# Mutating a nanobody against a putative acetyltransferase

The target is a putative ribosomal-protein-alanine acetyltransferase from the NPAAA clade.

Target sequence: MRKKCRDSFGIATHAVKQVVKAAFSEFPHLERLQALVDVENVASQRVLEKAGFQREGVLRKYVVIKGKSRDMITFSVLPNDPLS

Starting nanobody, numbered sequentially along its chain: QVQLQESGGGLVQAGGSLRLSCTYSGQTSLINLMGWFRQAPGKERETVATIGLGSGSAQYADAVKGRFTISRDNAKDTVYLEMNSLKPEDTAVYYCASFVSLFGIPFLLNWGQGTQVTVSS

Here is the predicted structure of the unmutated complex.
Amino acid sequence: MRKKCRDSFGIATHAVKQVVKAAFSEFPHLERLQALVDVENVASQRVLEKAGFQREGVLRKYVVIKGKSRDMITFSVLPNDPLS
Amino acid sequence: QVQLQESGGGLVQAGGSLRLSCTYSGQTSLINLMGWFRQAPGKERETVATIGLGSGSAQYADAVKGRFTISRDNAKDTVYLEMNSLKPEDTAVYYCASFVSLFGIPFLLNWGQGTQVTVSS
């Protein structure tokens, strides 16, 4: 099992970039790809930021997971956004 | 191109039941999570329920727990929302949405056109 730090973020960031490319390729009319991340899930937020997603805001008590209302952060990326 | 087609909406008396269907076509291997959302007049769109297409694991908004059931039939590329004990507060346009979920992060791919559910008292 690899270290939790940068190796985990690097693998996840790379996989997210591949999903972005696949989504825009397979959905050619898609003008934005949106992701929702729990406000408490800092690791996923950092992965999306590193992958080039932009934070757009917080949806308060947006979903219930295991009986608890969760606030979600909306992230997005556009087809021409840099993903490097 | 993936397309989502909702059906099954309509007018129903409070306490009644409806079953919504959403058929998805196209790149089914990319899609691994589906959801039902709703939007009442003057309100923001909200999550109703989601289901993993592989696992069958479902999640629900508090307002619908115990009354609504989301399910999938992967052989028909269809997800369902079975709505029981309907209340006037459930009146909304109901939307199907498709996602690719990776590392627990849902990436929204597409919305359906919506189907109206009206619950009269």

Nothing here is measured in a lab: both the structures and the outcomes are a computer model's predictions.

## CDR3 and CDR1 against the target's helices

The nanobody's Ile105, in CDR3, rests against Ser44 and Leu48 on a target helix. What does I105V do? The variant is more likely to bind, by the model, and becomes the template, the design on which further mutations are made. Val105 meets the target's strand residue Val37 instead, while the nanobody's Gln27 loosens its contact with the target's Glu26. Valine is one carbon smaller and still branched next to the backbone, which may let the loop settle nearer the strand.

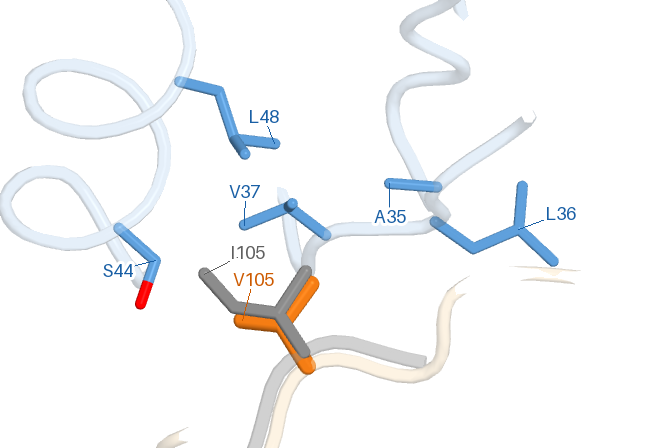
I105V beside target residues Val37, Ser44 and Leu48, with the old side chain in gray, the new one in orange and the target's residues in blue. These views use one predicted model apiece and draw its polar contacts as dashes; the description keeps to bonds found in a majority of the models.

In CDR1, the template's Leu30 lies on the target's helical Ala22 and Ala23. How does its isomer fare in L30I? The model rates binding as less likely, so leucine stays. Ile30 keeps both alanines and adds the target's Glu26 and Phe27, and the nanobody's Gln27 regains Glu26. These gains do not explain the result: touching more of the target need not improve a design.

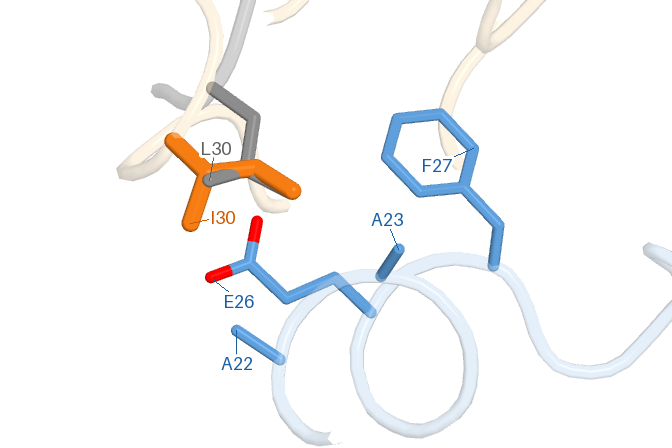
L30I with target residues Ala22, Ala23, Glu26 and Phe27.

## CDR3 along the target's strand

The nanobody's Phe107 fills a hydrophobic patch formed by the target's Val16, Leu33, Ala35, Leu48 and Phe53. What happens with F107L? By the model, this variant is far less likely to bind, and it is dropped. It has no reliable predicted placement, so there are no new contacts to read. In this template, the loop may depend on the broad ring to bridge the target's helices and strand.

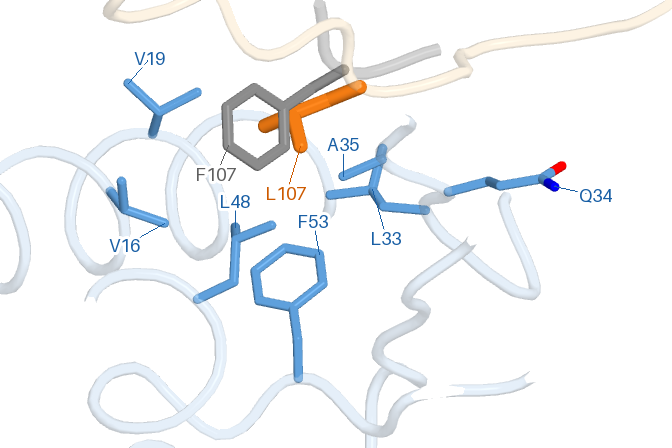
F107L among target residues Val16, Leu33, Ala35, Leu48 and Phe53.

Besides Phe107 in that patch, the nanobody has Phe103 on the target's Ala12 and Ala15, and Leu108 making a backbone hydrogen bond with the target's Gln34. Where does F103W+F107E+L108Y lead? Binding becomes much less likely in the prediction, with no dependable pose, and the template stands. Burying a charged glutamate among nonpolar side chains is usually costly, though either enlarged neighbor could also contribute.

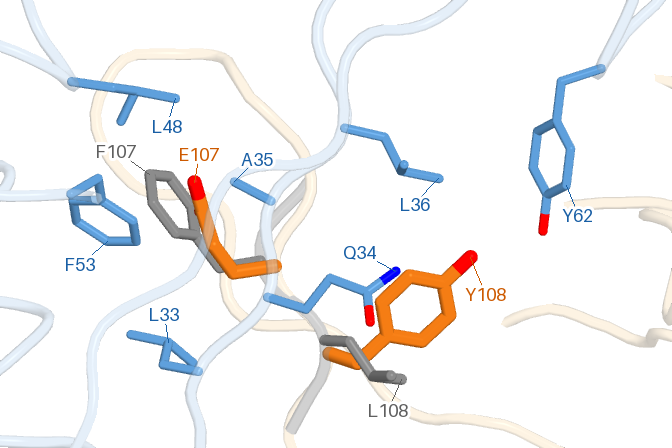
F107E and L108Y laid onto the template's pose, near target residues Leu33, Gln34, Leu48 and Phe53.

Further along CDR3, Leu109 leans on the target's Phe27, a loop residue. What comes of putting ring beside ring with L109F? The model finds the variant far less likely to bind and cannot position it with confidence, so Leu109 remains. Aromatic rings often pair well, but they need room and a suitable angle, which this spot may not offer.

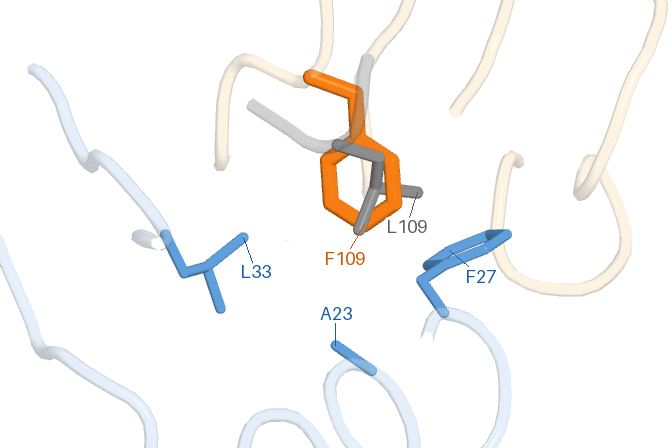
L109F next to target residues Ala23, Phe27 and Leu33.

## CDR3 between helix and strand

The nanobody's Leu102 covers the target's Ala15 and Val16, its Val105 meets Val37, and its Phe107 occupies the hydrophobic patch. How does L102G+V105L+F107Y compare? It is much less likely to bind, according to the model, and is set aside with no clear pose. Glycine removes a contacting side chain and makes the loop more flexible, while tyrosine brings a hydroxyl into oily surroundings. Either could matter, as could the longer residue at 105.

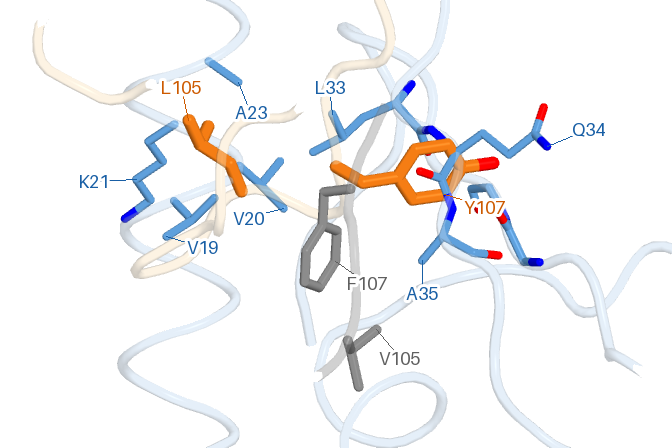
F107Y and V105L laid onto the template's pose, with target residues including Val19, Ala23, Leu33 and Ala35.

Consider V105F+L108Y+L109V, which alters the nanobody's contacts with the target's Val37, Gln34 and Phe27, respectively. What is the net effect? The predicted chance of binding falls steeply, no trustworthy complex emerges, and none of the mutations is kept. A ring at 105 might crowd the strand, and valine at 109 might fall short of the target's Phe27, but their effects cannot be separated.

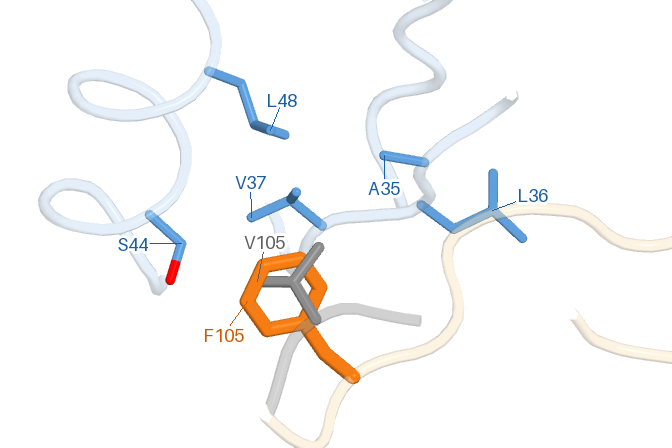
V105F near target residues Ala35, Val37, Ser44 and Leu48.

The template's Phe103 lies across the target's Ala12 and Ala15. What if F103V is made alone? The model judges binding far less likely and leaves the placement uncertain, so phenylalanine stays. Alanines on successive helical turns leave a shallow surface that a broad ring can cover. Valine is also hydrophobic, but probably covers too little of it.

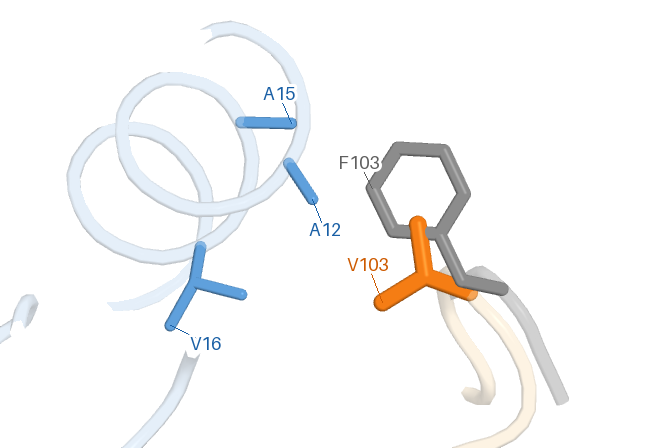
F103V facing target residues Ala12, Ala15 and Val16.

## The CDR1 rim and the CDR3 core

In CDR1, Gln27 and Ser29 only graze the target's Glu26, while Val105 in CDR3 sits against the target's Val37. What follows from Q27V+S29K+V105L? This variant is far less likely to bind in the model's view, and is discarded. Lysine could in principle pair with the glutamate, but there is no credible pose to show it. Exposed salt bridges often add little, and either of the other mutations may disturb the fit.

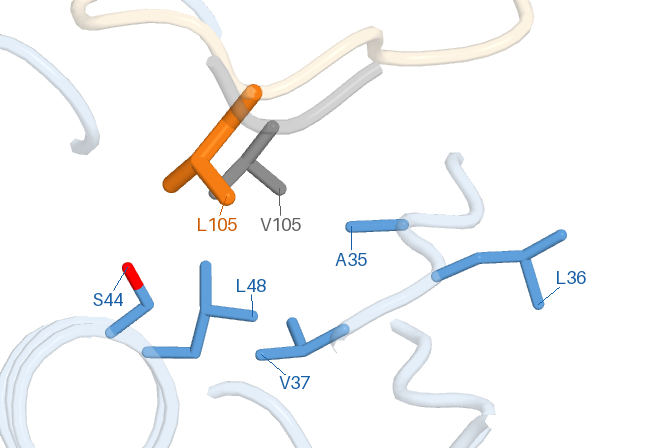
V105L beside target residues Val37, Ser44 and Leu48.

L30P+F107I+L108Y changes the nanobody residues that meet the target's Ala22 and Ala23, its hydrophobic patch and the backbone of its Gln34. How does the combination do? Predicted binding is much less likely, the pose is unresolved, and the template is unchanged. Proline restricts the backbone and could reshape CDR1, while isoleucine lacks the reach of the ring at 107. No single mutation can be blamed.

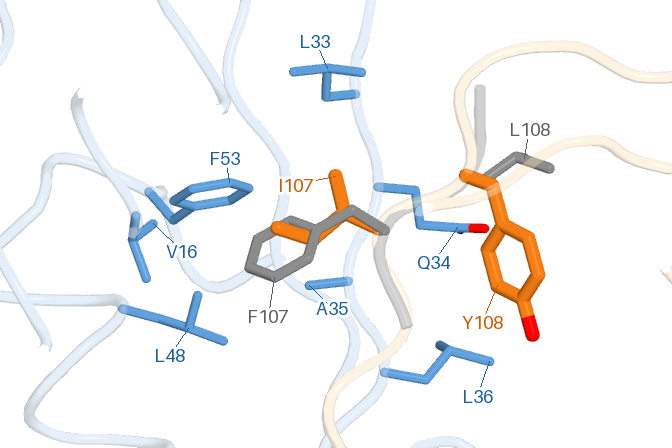
F107I and L108Y with target residues Val16, Leu33, Gln34, Ala35 and Phe53.

The nanobody's Leu102 sits on the target's Ala15 and Val16. What difference does L102M make? By the model, it leaves the nanobody far less likely to bind, with no convincing placement, so leucine is retained. Methionine is similar in size and also nonpolar, but unbranched and more flexible. This helical surface seems to care about shape as well as hydrophobicity.

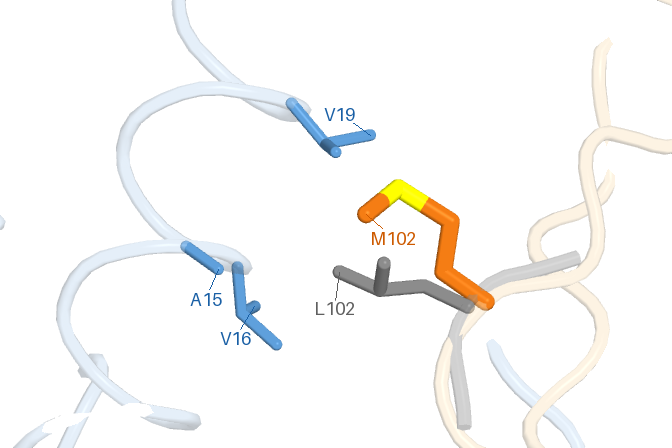
L102M against target residues Ala15, Val16 and Val19.

The nanobody's Val100 touches the target's Val19, on the helix that Phe103 meets at Ala12 and Ala15, and Phe107 fills the neighboring patch. What about V100N+F103Y+F107M? Binding is again much less likely by the model, which finds no reliable arrangement, and the variant is dropped. Asparagine and tyrosine add polar groups facing a nonpolar surface, and methionine gives up a rigid ring. Any of these could contribute.

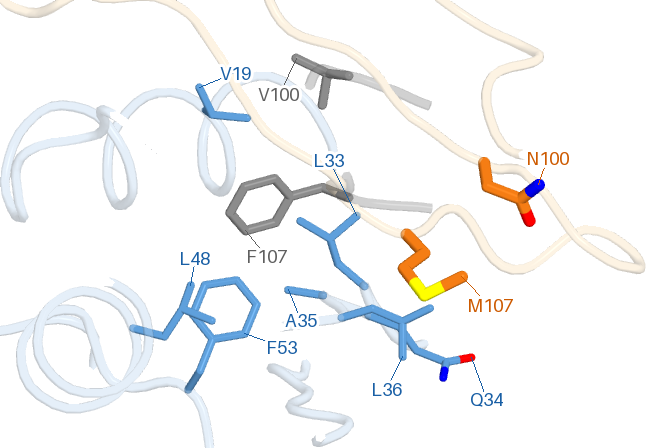
F107M and V100N near target residues Val19, Leu33, Ala35, Leu48 and Phe53.

## CDR2, CDR3 and the target's strands

Gly52 in CDR2 makes no consistent contact with the target. In CDR3, Pro106 just brushes the target's strand from Gln34 to Leu36, and Phe107 lies in the hydrophobic patch. What does G52Y+P106Y+F107L bring? The model makes this variant far more likely to bind, and with all three mutations it becomes the template.

Tyr106 forms a backbone hydrogen bond with the target's Leu36 and lays its side chain against Leu36, Ile65 and Met72. Leu107 meets the target's Val19, Ala35 and Phe53, while Tyr52 still has no lasting contact. Elsewhere, the nanobody's Gln27 reaches the target's Phe27, and its Thr47 and Gln59 hydrogen-bond to the target's backbone at Tyr62 and Gly67, respectively.

Proline lacks a backbone NH, so replacing it plausibly lets CDR3 pair more fully with the strand, though no variant isolates that mutation. F107L alone was strongly unfavorable, so the right side chain at 107 evidently depends on the rest of the design.

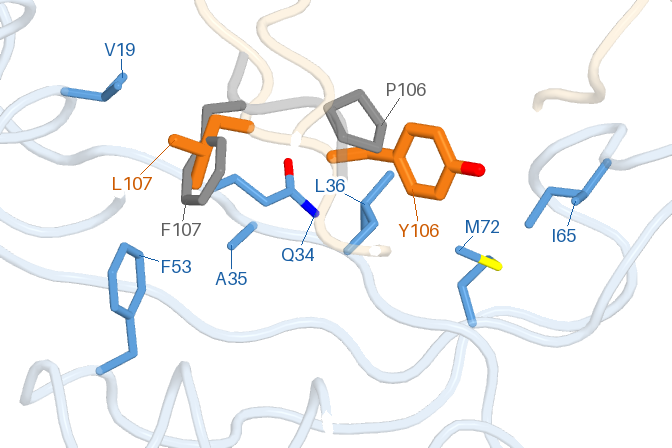
F107L and P106Y with target residues Val19, Ala35, Leu36, Phe53, Ile65 and Met72.

## Residues 99 to 105 of CDR3

In the new template, Val105 touches both Val37 and Leu48 of the target. How does V105L behave on its own? The variant is less likely to bind, by the model, so valine stays. Leu105 trades the target's Val37 for Ser44 and keeps Leu48, much as the original isoleucine did. The nanobody's Leu102 also loses the target's Ala15 and Val16, and its Gln27 loses Phe27. The longer side chain probably nudges the loop out of position.

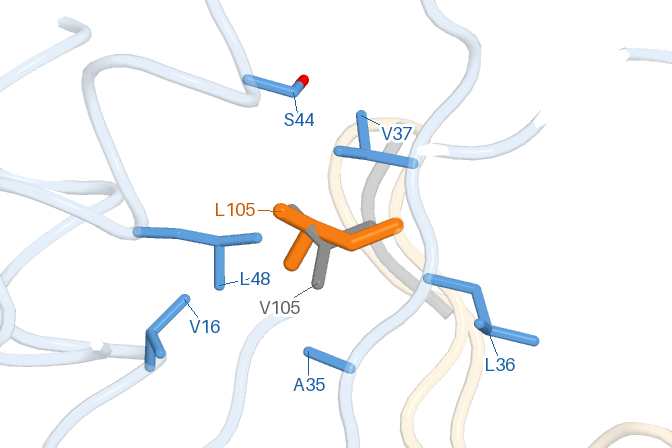
V105L among target residues Val16, Val37, Ser44 and Leu48.

The nanobody's Phe99 skims the target's Leu36, its Gly104 lies lightly against Leu36, Val37, Asn41 and Ser44, and its Val105 meets Val37 and Leu48. What results from F99V+G104Y+V105W? The model considers binding far less likely and offers no firm pose, so the template holds. Two large rings may not fit where glycine and valine sat, and losing Phe99 could also alter the loop's shape.

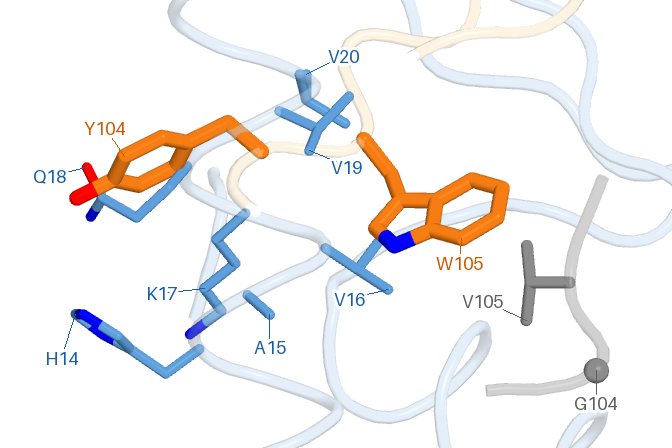
V105W and G104Y laid onto the template's pose, near target residues His14 to Val20.

The nanobody's Phe103 still covers the target's Ala12 and Ala15, and its backbone now hydrogen-bonds to the target's Ser44. What changes with F103T? Binding is less likely in the model, and the mutation is not kept. Thr103 retains the hydrogen bond but loses both alanines. The nanobody's Leu102 exchanges the target's Ala15 for Val19, its Val105 gains Ser44, and its Gln27 slips off Phe27. As with valine here, a small side chain seems to leave the helix poorly covered.

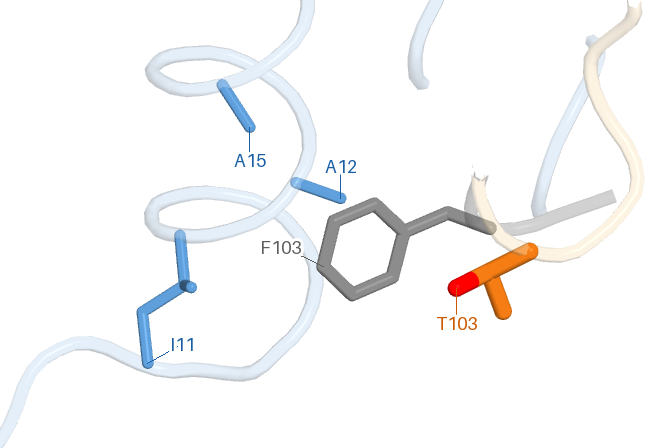
F103T facing target residues Ile11, Ala12 and Ala15.

The template's Leu102 rests on the target's Ala15 and Val16. What is the effect of L102S? By the model, the variant is far less likely to bind, and leucine remains. Ser102 holds no regular contact with the target, probably because it is too short and polar for this surface. Together with the methionine result, this suggests a need for both nonpolar bulk and a matching shape.

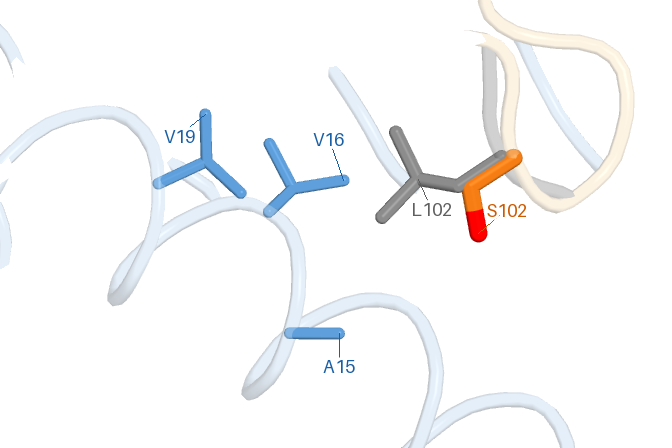
L102S opposite target residues Ala15, Val16 and Val19.

## The whole interface

The best design carries G52Y+I105V+P106Y+F107L. The model finds it far more likely to bind than the starting nanobody, although its predicted interface is only moderately confident.

Final nanobody: QVQLQESGGGLVQAGGSLRLSCTYSGQTSLINLMGWFRQAPGKERETVATIYLGSGSAQYADAVKGRFTISRDNAKDTVYLEMNSLKPEDTAVYYCASFVSLFGVYLLLNWGQGTQVTVSS

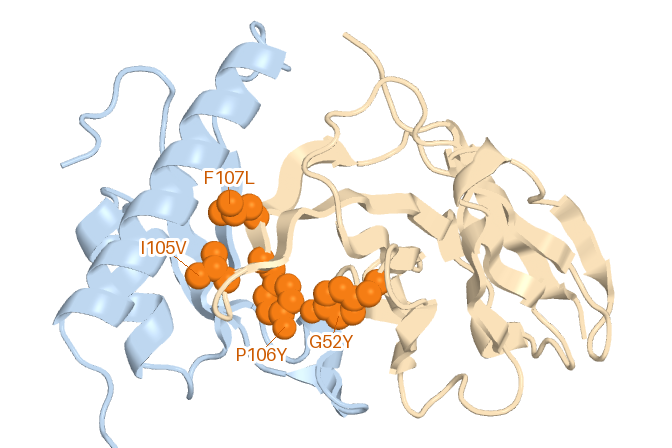
The whole final complex, with the target in pale blue, the nanobody in pale orange and the side chains that differ from the start as orange spheres.

The predictions favor a hydrophobic CDR3 fitted between the target's helices and strand. Along the helix from the target's Ala12 to Val19, they favor the nanobody's branched Leu102 and broad, aromatic Phe103, with Val100 alongside. At 105 they prefer compact valine, reaching the target's Val37 and Leu48, over isoleucine or leucine.

Along the strand, the favored design pairs the backbones of its Tyr106 and Leu108 with the target's Leu36 and Gln34, and sets the tyrosine ring against the target's Ile65 and Met72. Position 107 supplies a nonpolar side chain for the target's Ala35 and Phe53: phenylalanine in the earlier templates, leucine only in company with Tyr52 and Tyr106. Around this core, CDR1 meets the target's Ala22, Glu26 and Phe27, and the nanobody's Thr47 and Gln59 add hydrogen bonds to the target's backbone.

The predictions argue against small side chains at nanobody positions 102 and 103, methionine at 102, extra length at 105, phenylalanine at 109 and isoleucine at 30. Polar or charged groups at 100 and 107 and a ring at 104 also look risky, although they appear only in combinations.